Mutational analysis of a nanobody designed against a copper-binding protein

The target was the copper-binding protein of Azospira inquinata.

Target sequence: MSPIPIAGQGTVPAESEAPAIPALIRKVDIAKARVMLTHAPVPSLHMSAMTMYFPVKDPAQLQGLKPGMKVQVVFSEREGRVEVAGIRAEE

Starting nanobody, numbered sequentially along the chain: EVKLVESGGGLVQPGGSLRLSCAASGSIDNFWLMGWYRQTPGKQRDLVADIGVTSRTKYGDSVKGRFTISRDNTKNTVYLQMNSLKPEDTAVYYCYGLDSDDKKYWGQGTQVTVSS

Modelled complex:
């Protein structure tokens, strides 16, 4: 029984709980390490549904992601900017 | 290219109110921040207020409690409600935006004059 690697303290902002948000990938920009998402509202961040490029904290997470995929996204916020802390394709 | 156009400036007596509007020529969905700076001659632009995608706001110390920033993404417009205006609020007010590529956008400015 392997433990799933925990996104431990220090890899996610001090928020104690960061829900995954459903989104649709519109574009992937590997060179700038960002992904364009159409995402559901993010109440914890007071962020409405929108379509926007978001930088990705770990660029390796973009591997295998393509336009049209449905994903679950964990956002983090710092000083009014929002980034993707985690992203994974839905099955 | 998105362009920002301010409106709502003018002459008002002390204690009065004005509402500034900043209309974008395109979508502001890819903007991290929208906001307002002001400038008097010979000085640098000072932050008045900004609002982010998280609807988090920041205000300059001299305007806290008197000014309110808001955003309407369906109209690609940001507003600044200015209440209890004082002569020291006299300045050119500039709309400001910061997009997801960290490109900065400035409007051409609107004059606000608070005088008897």
């Amino acid at each position: 029984m392997s433990p799933i690697p925990i996104a431990g303290q220090g890899t996610v902002p001090a928020e104690s709980e960061a829900p995954a948000i459903p989104a649709l990938i519109r574009k992937v920009d590997i060179a700038k390490a960002r992904v364009m998402l159409t995402h559901a509202p993010v109440p914890s961040l007071h962020m409405s549904a929108m379509t926007m490029y978001f930088p990705v904290k770990d660029p390796a997470q973009l591997q295998g992601l393509k336009p049209g995929m449905k994903v679950q996204v964990v956002f983090s916020e710092r000083e009014g900017r929002v980034e993707v802390a985690g992203i994974r394709a839905e099955e | 290219e998105v362009k920002l156009v301010e409106s709502g400036g003018g002459l008002v007596q002390p204690g009065g109110s004005l509402r500034l509007s900043c209309a974008a020529s395109g979508s502001i969905d890819n903007f991290w921040l929208m906001g307002w700076y002001r400038q008097t001659p010979g000085k640098q632009r000072d932050l008045v207020a900004d609002i982010g995608v998280t609807s988090r706001t920041k205000y300059g110390d001299s305007v806290k409690g008197r000014f309110t920033i808001s955003r309407d993404n369906t109209k690609n417009t940001v507003y600044l409600q200015m209440n209890s205006l004082k002569p020291e609020d006299t300045a050119v007010y500039y709309c400001y935006g910061l997009d997801s590529d960290d490109k900065k956008y400035w409007g051409q400015g609107t004059q606000v004059t608070v005088s008897s």

Every structure and binding outcome described here came from computational prediction, not from measurement.

The first candidate, T54R in CDR2 of the binder, was predicted to lose affinity for the target. T54 had packed against target L45, whereas the arginine variant could not be placed on the target with confidence. A long, charged side chain was probably a poor partner for the leucine, and the starting design remained the parent sequence.

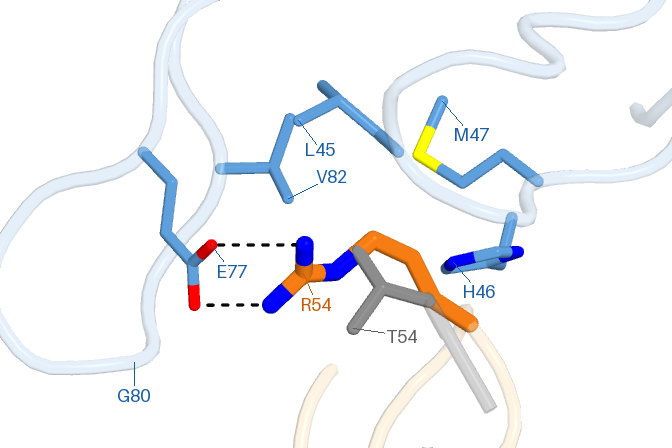
T54R near target L45, M47 and E77, with the old side chain in gray, the new one in orange and target residues in blue. The close-ups each come from a single predicted structure, whose polar contacts are dashed; the text counts only contacts that most of the models share.

The T54I variant was also modelled as a weaker binder than the parent sequence. Isoleucine keeps the branching of threonine and might have suited target L45, yet no reliable pose emerged. Both replacements were larger than threonine and lacked its hydroxyl, so either feature may have mattered.

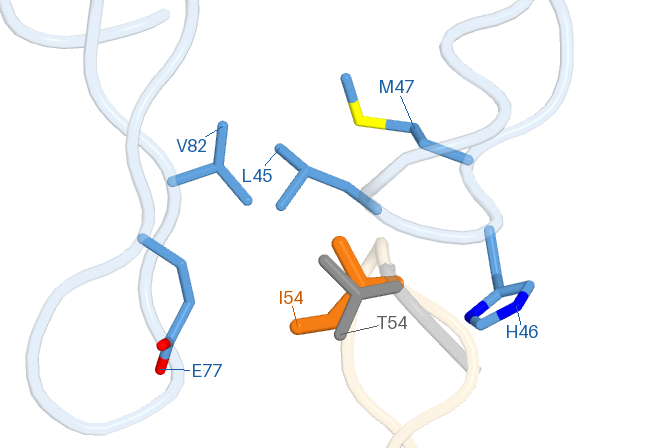
T54I with target L45, H46 and M47.

Modelling suggested that R56E, also in CDR2, hindered recognition of the target. R56 had formed a salt bridge with target E77. The variant's binding mode was uncertain, but placing one carboxylate near another would be expected to turn that attraction into repulsion.

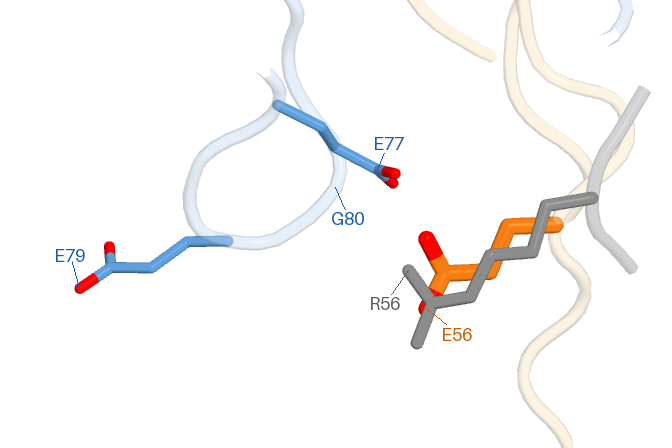
R56E with target E77, E79 and G80.

For V53A, the predicted change in binding was a decrease. This CDR2 valine had rested against target M47 and M52, and the alanine variant gave no dependable complex. Removing two methyl groups probably left too little nonpolar surface to engage the methionines.

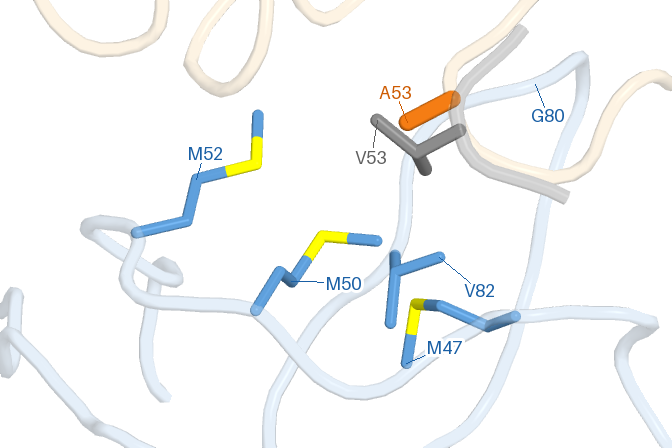
V53A beside target M47, M50 and M52.

R56L left the nanobody a weaker binder in the prediction. Leucine could not reproduce the salt bridge to target E77, and the pose was poorly defined. Since leucine is uncharged, repulsion was evidently not the only way to lose ground at this position.

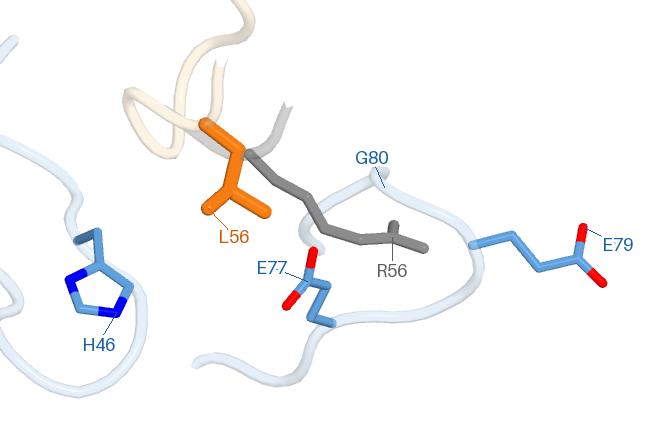
R56L near target H46, E77 and E79.

The R56H candidate was predicted to keep roughly the affinity of the parent sequence. Histidine can donate a hydrogen bond and might have partly replaced arginine opposite target E77. This variant also lacked a trustworthy pose, however, so its contacts could not explain the result, and arginine was retained.

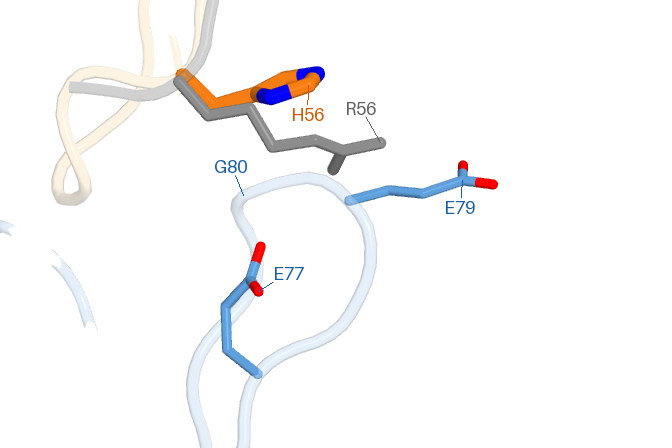
R56H with target E77, E79 and G80.

The I28S variant, altered in CDR1, was modelled as a far stronger binder than the parent sequence. I28 had made no consistent contact, and the serine only grazed target T51. The gains appeared in its neighbours: binder D29 now packed against target M36, while binder N30 packed against target M50 and formed a backbone-to-backbone hydrogen bond with T51. Exchanging a bulky, branched residue for a small polar one may have let the loop settle along this target strand. The I28S variant became the parent sequence.

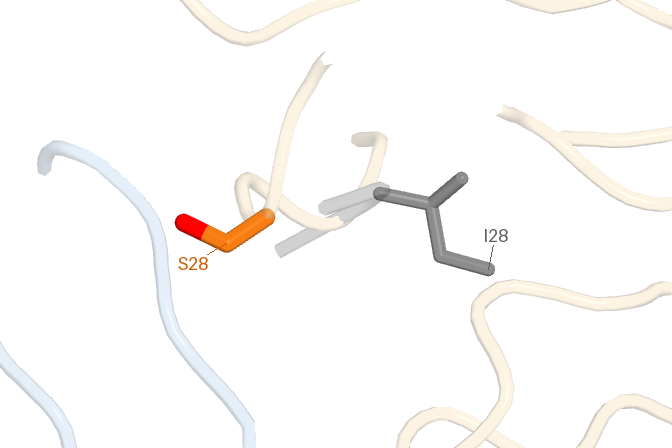
I28S, with the previous binder laid onto the new pose and no target residue close enough to be drawn.

The model suggested that S28N had little effect on recognition. Like serine, asparagine only brushed target T51, consistent with an indirect role for this position that either small polar residue could fill. Serine was kept.

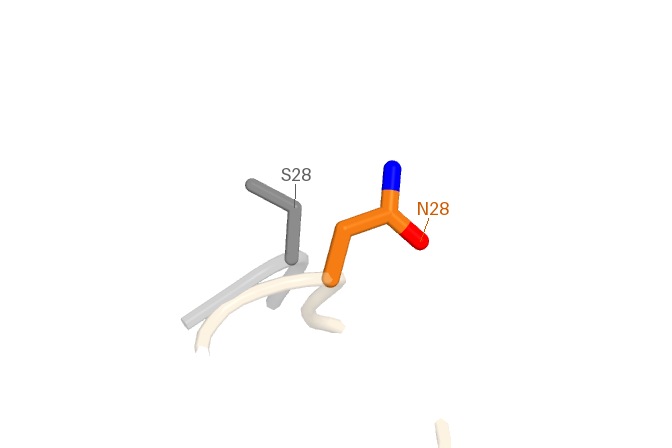
S28N, with no target residue near enough to be shown.

For S55F in CDR2, the computed change in binding was a large decrease. S55 had hydrogen-bonded to the backbone of H46, in a target loop, whereas phenylalanine, which has no hydroxyl, hardly met that residue. Binder D29 also lost its packing on target M36, and framework residue N73 lost its hydrogen bond to target S48. The ring therefore seemed to disturb the fit well beyond its own site.

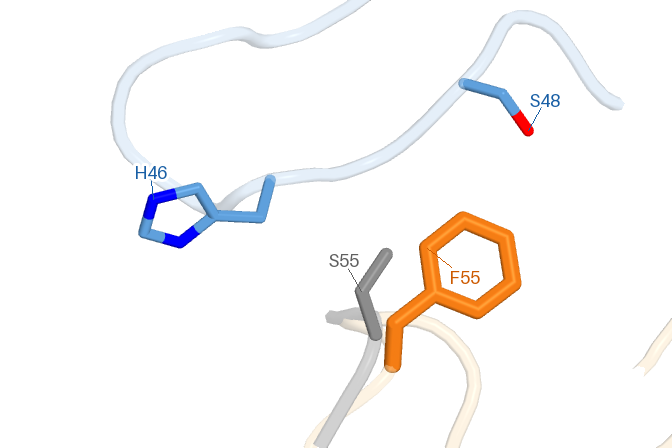
S55F beside target H46 and S48.

F31V in CDR1 left the nanobody a much weaker predicted binder. F31 had only lightly touched target M52, and valine made no lasting contact. Although binder W32 gained packing on target G80, binder N30 lost its packing on target M50 and its hydrogen bonding to the T51 backbone. Position 31 probably mattered through its influence on the shape of the loop.

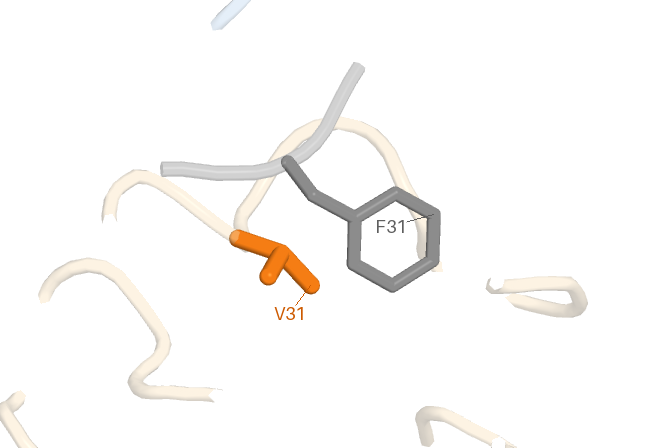
F31V, with no target residue close enough to be drawn.

The D101Q candidate, mutated in CDR3, was predicted to gain affinity. Aspartate had formed salt bridges with target K32 and R34. Glutamine gave these up, but hydrogen-bonded to R34 and packed against both R34 and target Y53. Exposed salt bridges often contribute little because water competes for the charges, and the longer, neutral side chain may have profited from combining a polar contact with packing. D101Q was carried forward alongside I28S.

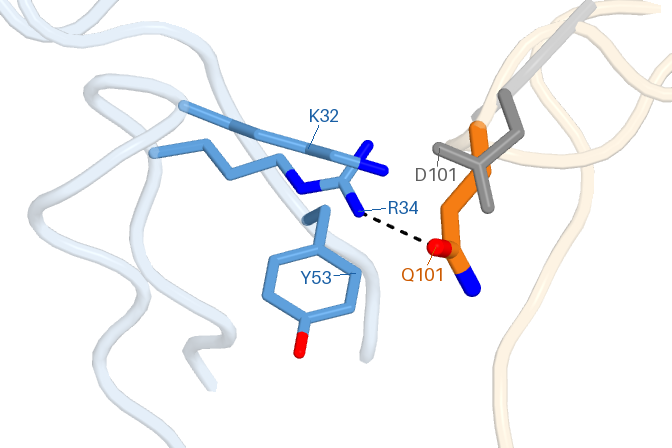
D101Q with target K32, R34 and Y53.

The G52T variant was computed to be a weaker binder than this new parent sequence. Neither glycine nor threonine at this CDR2 position held a contact with the target, but binder W32 lost its packing on target P55. Adding a branched side chain may have altered the local backbone or displaced the tryptophan.

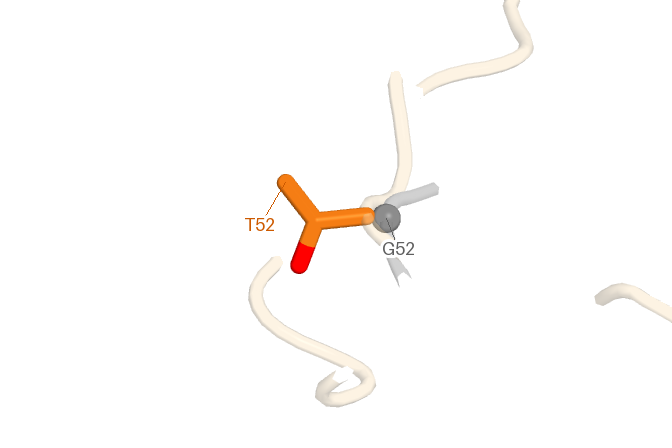
G52T, with no target residue near enough to be shown.

Modelling indicated that L98V in CDR3 did not appreciably affect recognition. Neither side chain engaged the target consistently, which probably explained why the shorter one was tolerated. The mutation was not adopted.

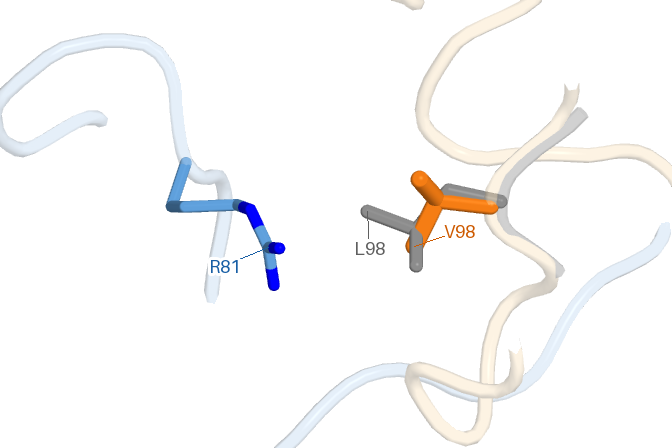
L98V with target R81.

For F31P, the predicted change in binding was essentially nil. Proline, like phenylalanine, made only glancing contact with target M52, but the pose shifted. Binder D29 left target M36, and binder N30 lost its packing on target M50 and its backbone-to-backbone bond with T51. In exchange, D29 formed a salt bridge with target R34 and packed on Y53, while binder W32 reached target G80. These gains plausibly offset the losses, a compensation by D29 not seen with F31V. The parent sequence stayed as it was.

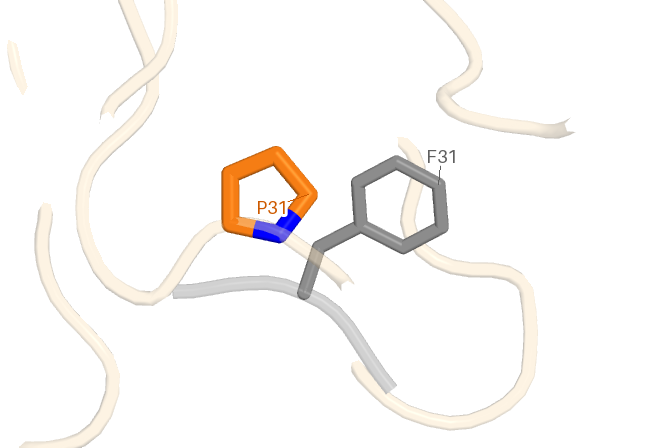
F31P, with no target residue close enough to be drawn.

R56Y left the nanobody a far weaker binder in the model. The salt bridge to target E77 disappeared, and tyrosine found no stable partner. Elsewhere in CDR2, V53 came away from target M52, and S55 packed against target H46 instead of hydrogen-bonding to its backbone. Arginine thus appeared to help hold the loop in place in a way that the large, neutral ring could not.

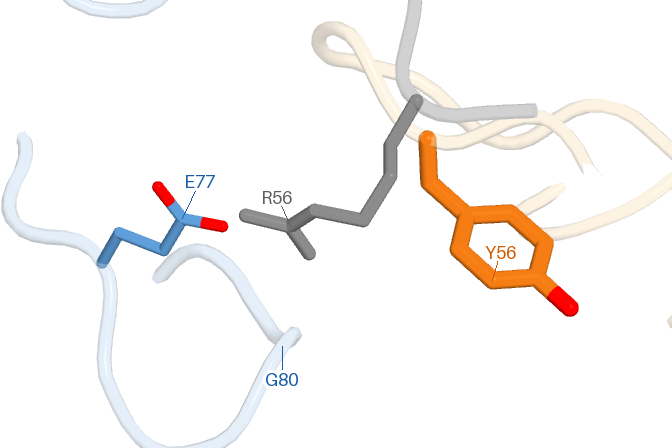
R56Y near target E77 and G80.

The N30F candidate was predicted to lose a great deal of affinity. Phenylalanine packed against target M50, T51 and M52, but the hydrogen bonds that asparagine had made to the T51 backbone were gone. Binder D29 moved from target M36 to Y53, and binder T54 and S100 lost their packing on target M47 and M52, respectively. Added nonpolar contact apparently could not replace the polar pairing that aligned CDR1 with the strand.

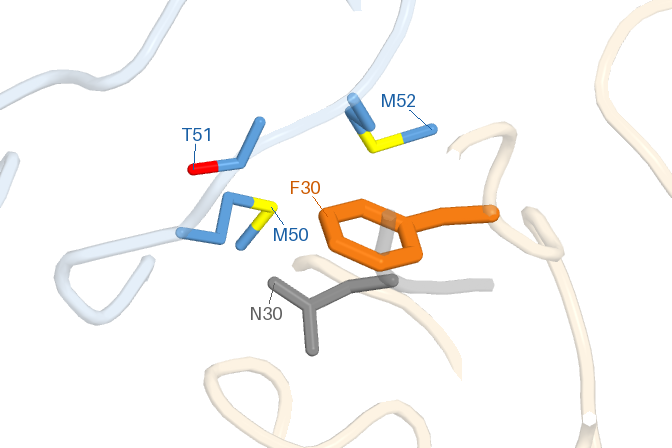
N30F with target M50, T51 and M52.

The F31W variant was modelled as about equal to the parent sequence in binding. Tryptophan skimmed target M52 just as phenylalanine had, so the larger aromatic ring seemed to be accommodated without adding anything. F31 was retained.

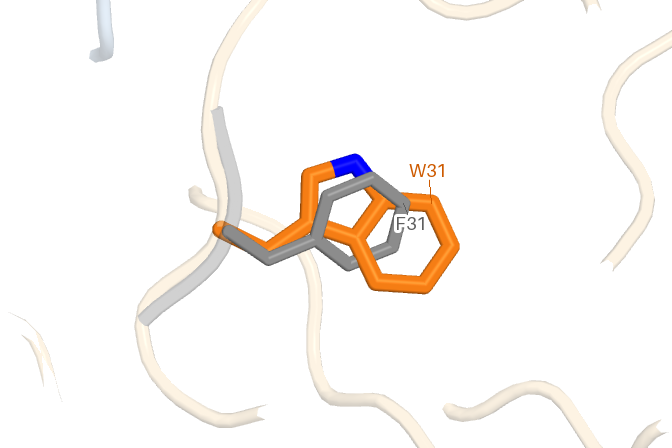
F31W, with no target residue near enough to be shown.

The prediction suggested that S55L hindered recognition. Leucine packed against target H46 but could not make the hydrogen bond that serine had formed with its backbone. Together with the more damaging S55F, this pointed to a preference for a small hydrogen-bonding side chain over nonpolar bulk.

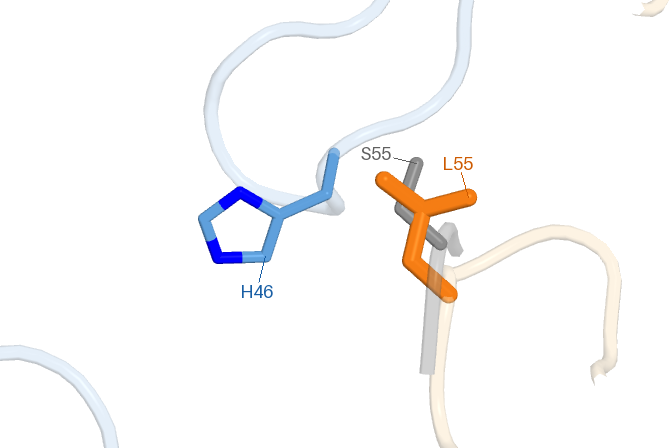
S55L beside target H46.

For N30M, the computed change in binding was a large decrease. Methionine packed on target M52, giving up the contact with M50 and the hydrogen bonds to T51. Binder D29 again left target M36, now packing on target Y53 and bonding to its backbone, while binder S100 lost its own bond to that backbone and its packing on M52. Because a flexible nonpolar residue fared much like the aromatic one, the loss of the asparagine amide was a likely common cause.

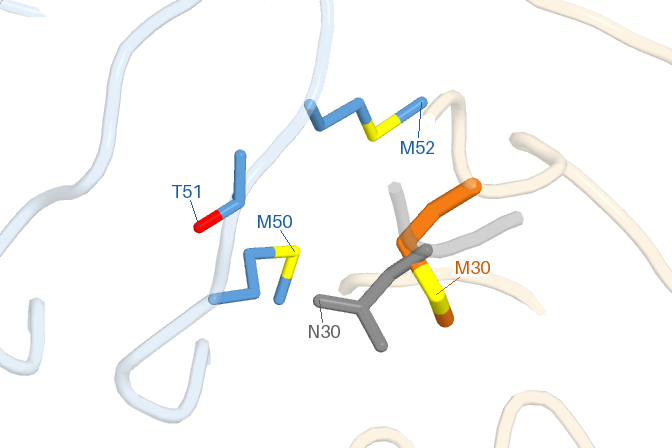
N30M with target M50, T51 and M52.

The best design overall carried I28S and D101Q. It was predicted to bind far better than the starting nanobody, and its interface was modelled with confidence.

Final sequence: EVKLVESGGGLVQPGGSLRLSCAASGSSDNFWLMGWYRQTPGKQRDLVADIGVTSRTKYGDSVKGRFTISRDNTKNTVYLQMNSLKPEDTAVYYCYGLDSQDKKYWGQGTQVTVSS

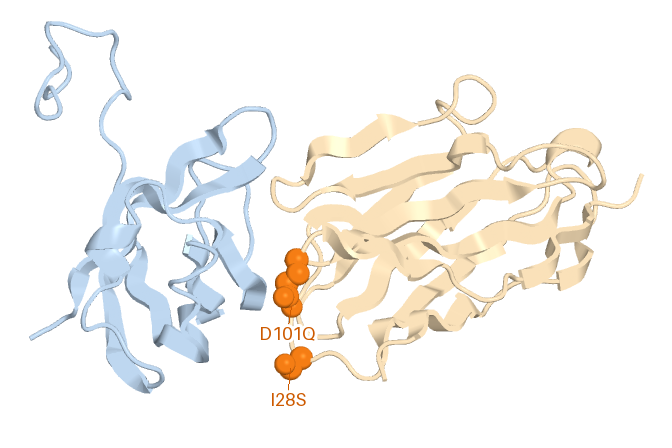
The whole final complex, with the target in pale blue, the binder in pale orange and the side chains that differ from the start as orange spheres.

Taken together, the predictions favored a binder that covered the target's methionine-rich surface while hydrogen-bonding to the backbone running through it. In CDR1, they favored a small polar residue at position 28 and asparagine at 30 to pair with target T51, with D29 against target M36. Binder W32 lay on target M52, F54, P55 and V82, although it was never mutated. Position 31 accepted either aromatic residue tried, or proline with a shifted pose, but not valine.

In CDR2, the predictions favored glycine at 52, valine at 53 against the target methionines, threonine at 54 against target L45 and M47, and serine at 55 for the backbone of target H46. Arginine at 56 paired with target E77, and only histidine matched it, in an uncertain pose. In CDR3, glutamine was preferred to aspartate at 101, beside target R34 and Y53. The untested binder residues S100, D102 and N73 completed the interface, with polar contacts to target Y53, R81 and S48, respectively. The changes to avoid, on these predictions, were enlarging binder positions 52 or 54, trimming 53, placing glutamate, leucine or tyrosine at 56, and trading the hydrogen bonds of N30 or S55 for nonpolar bulk.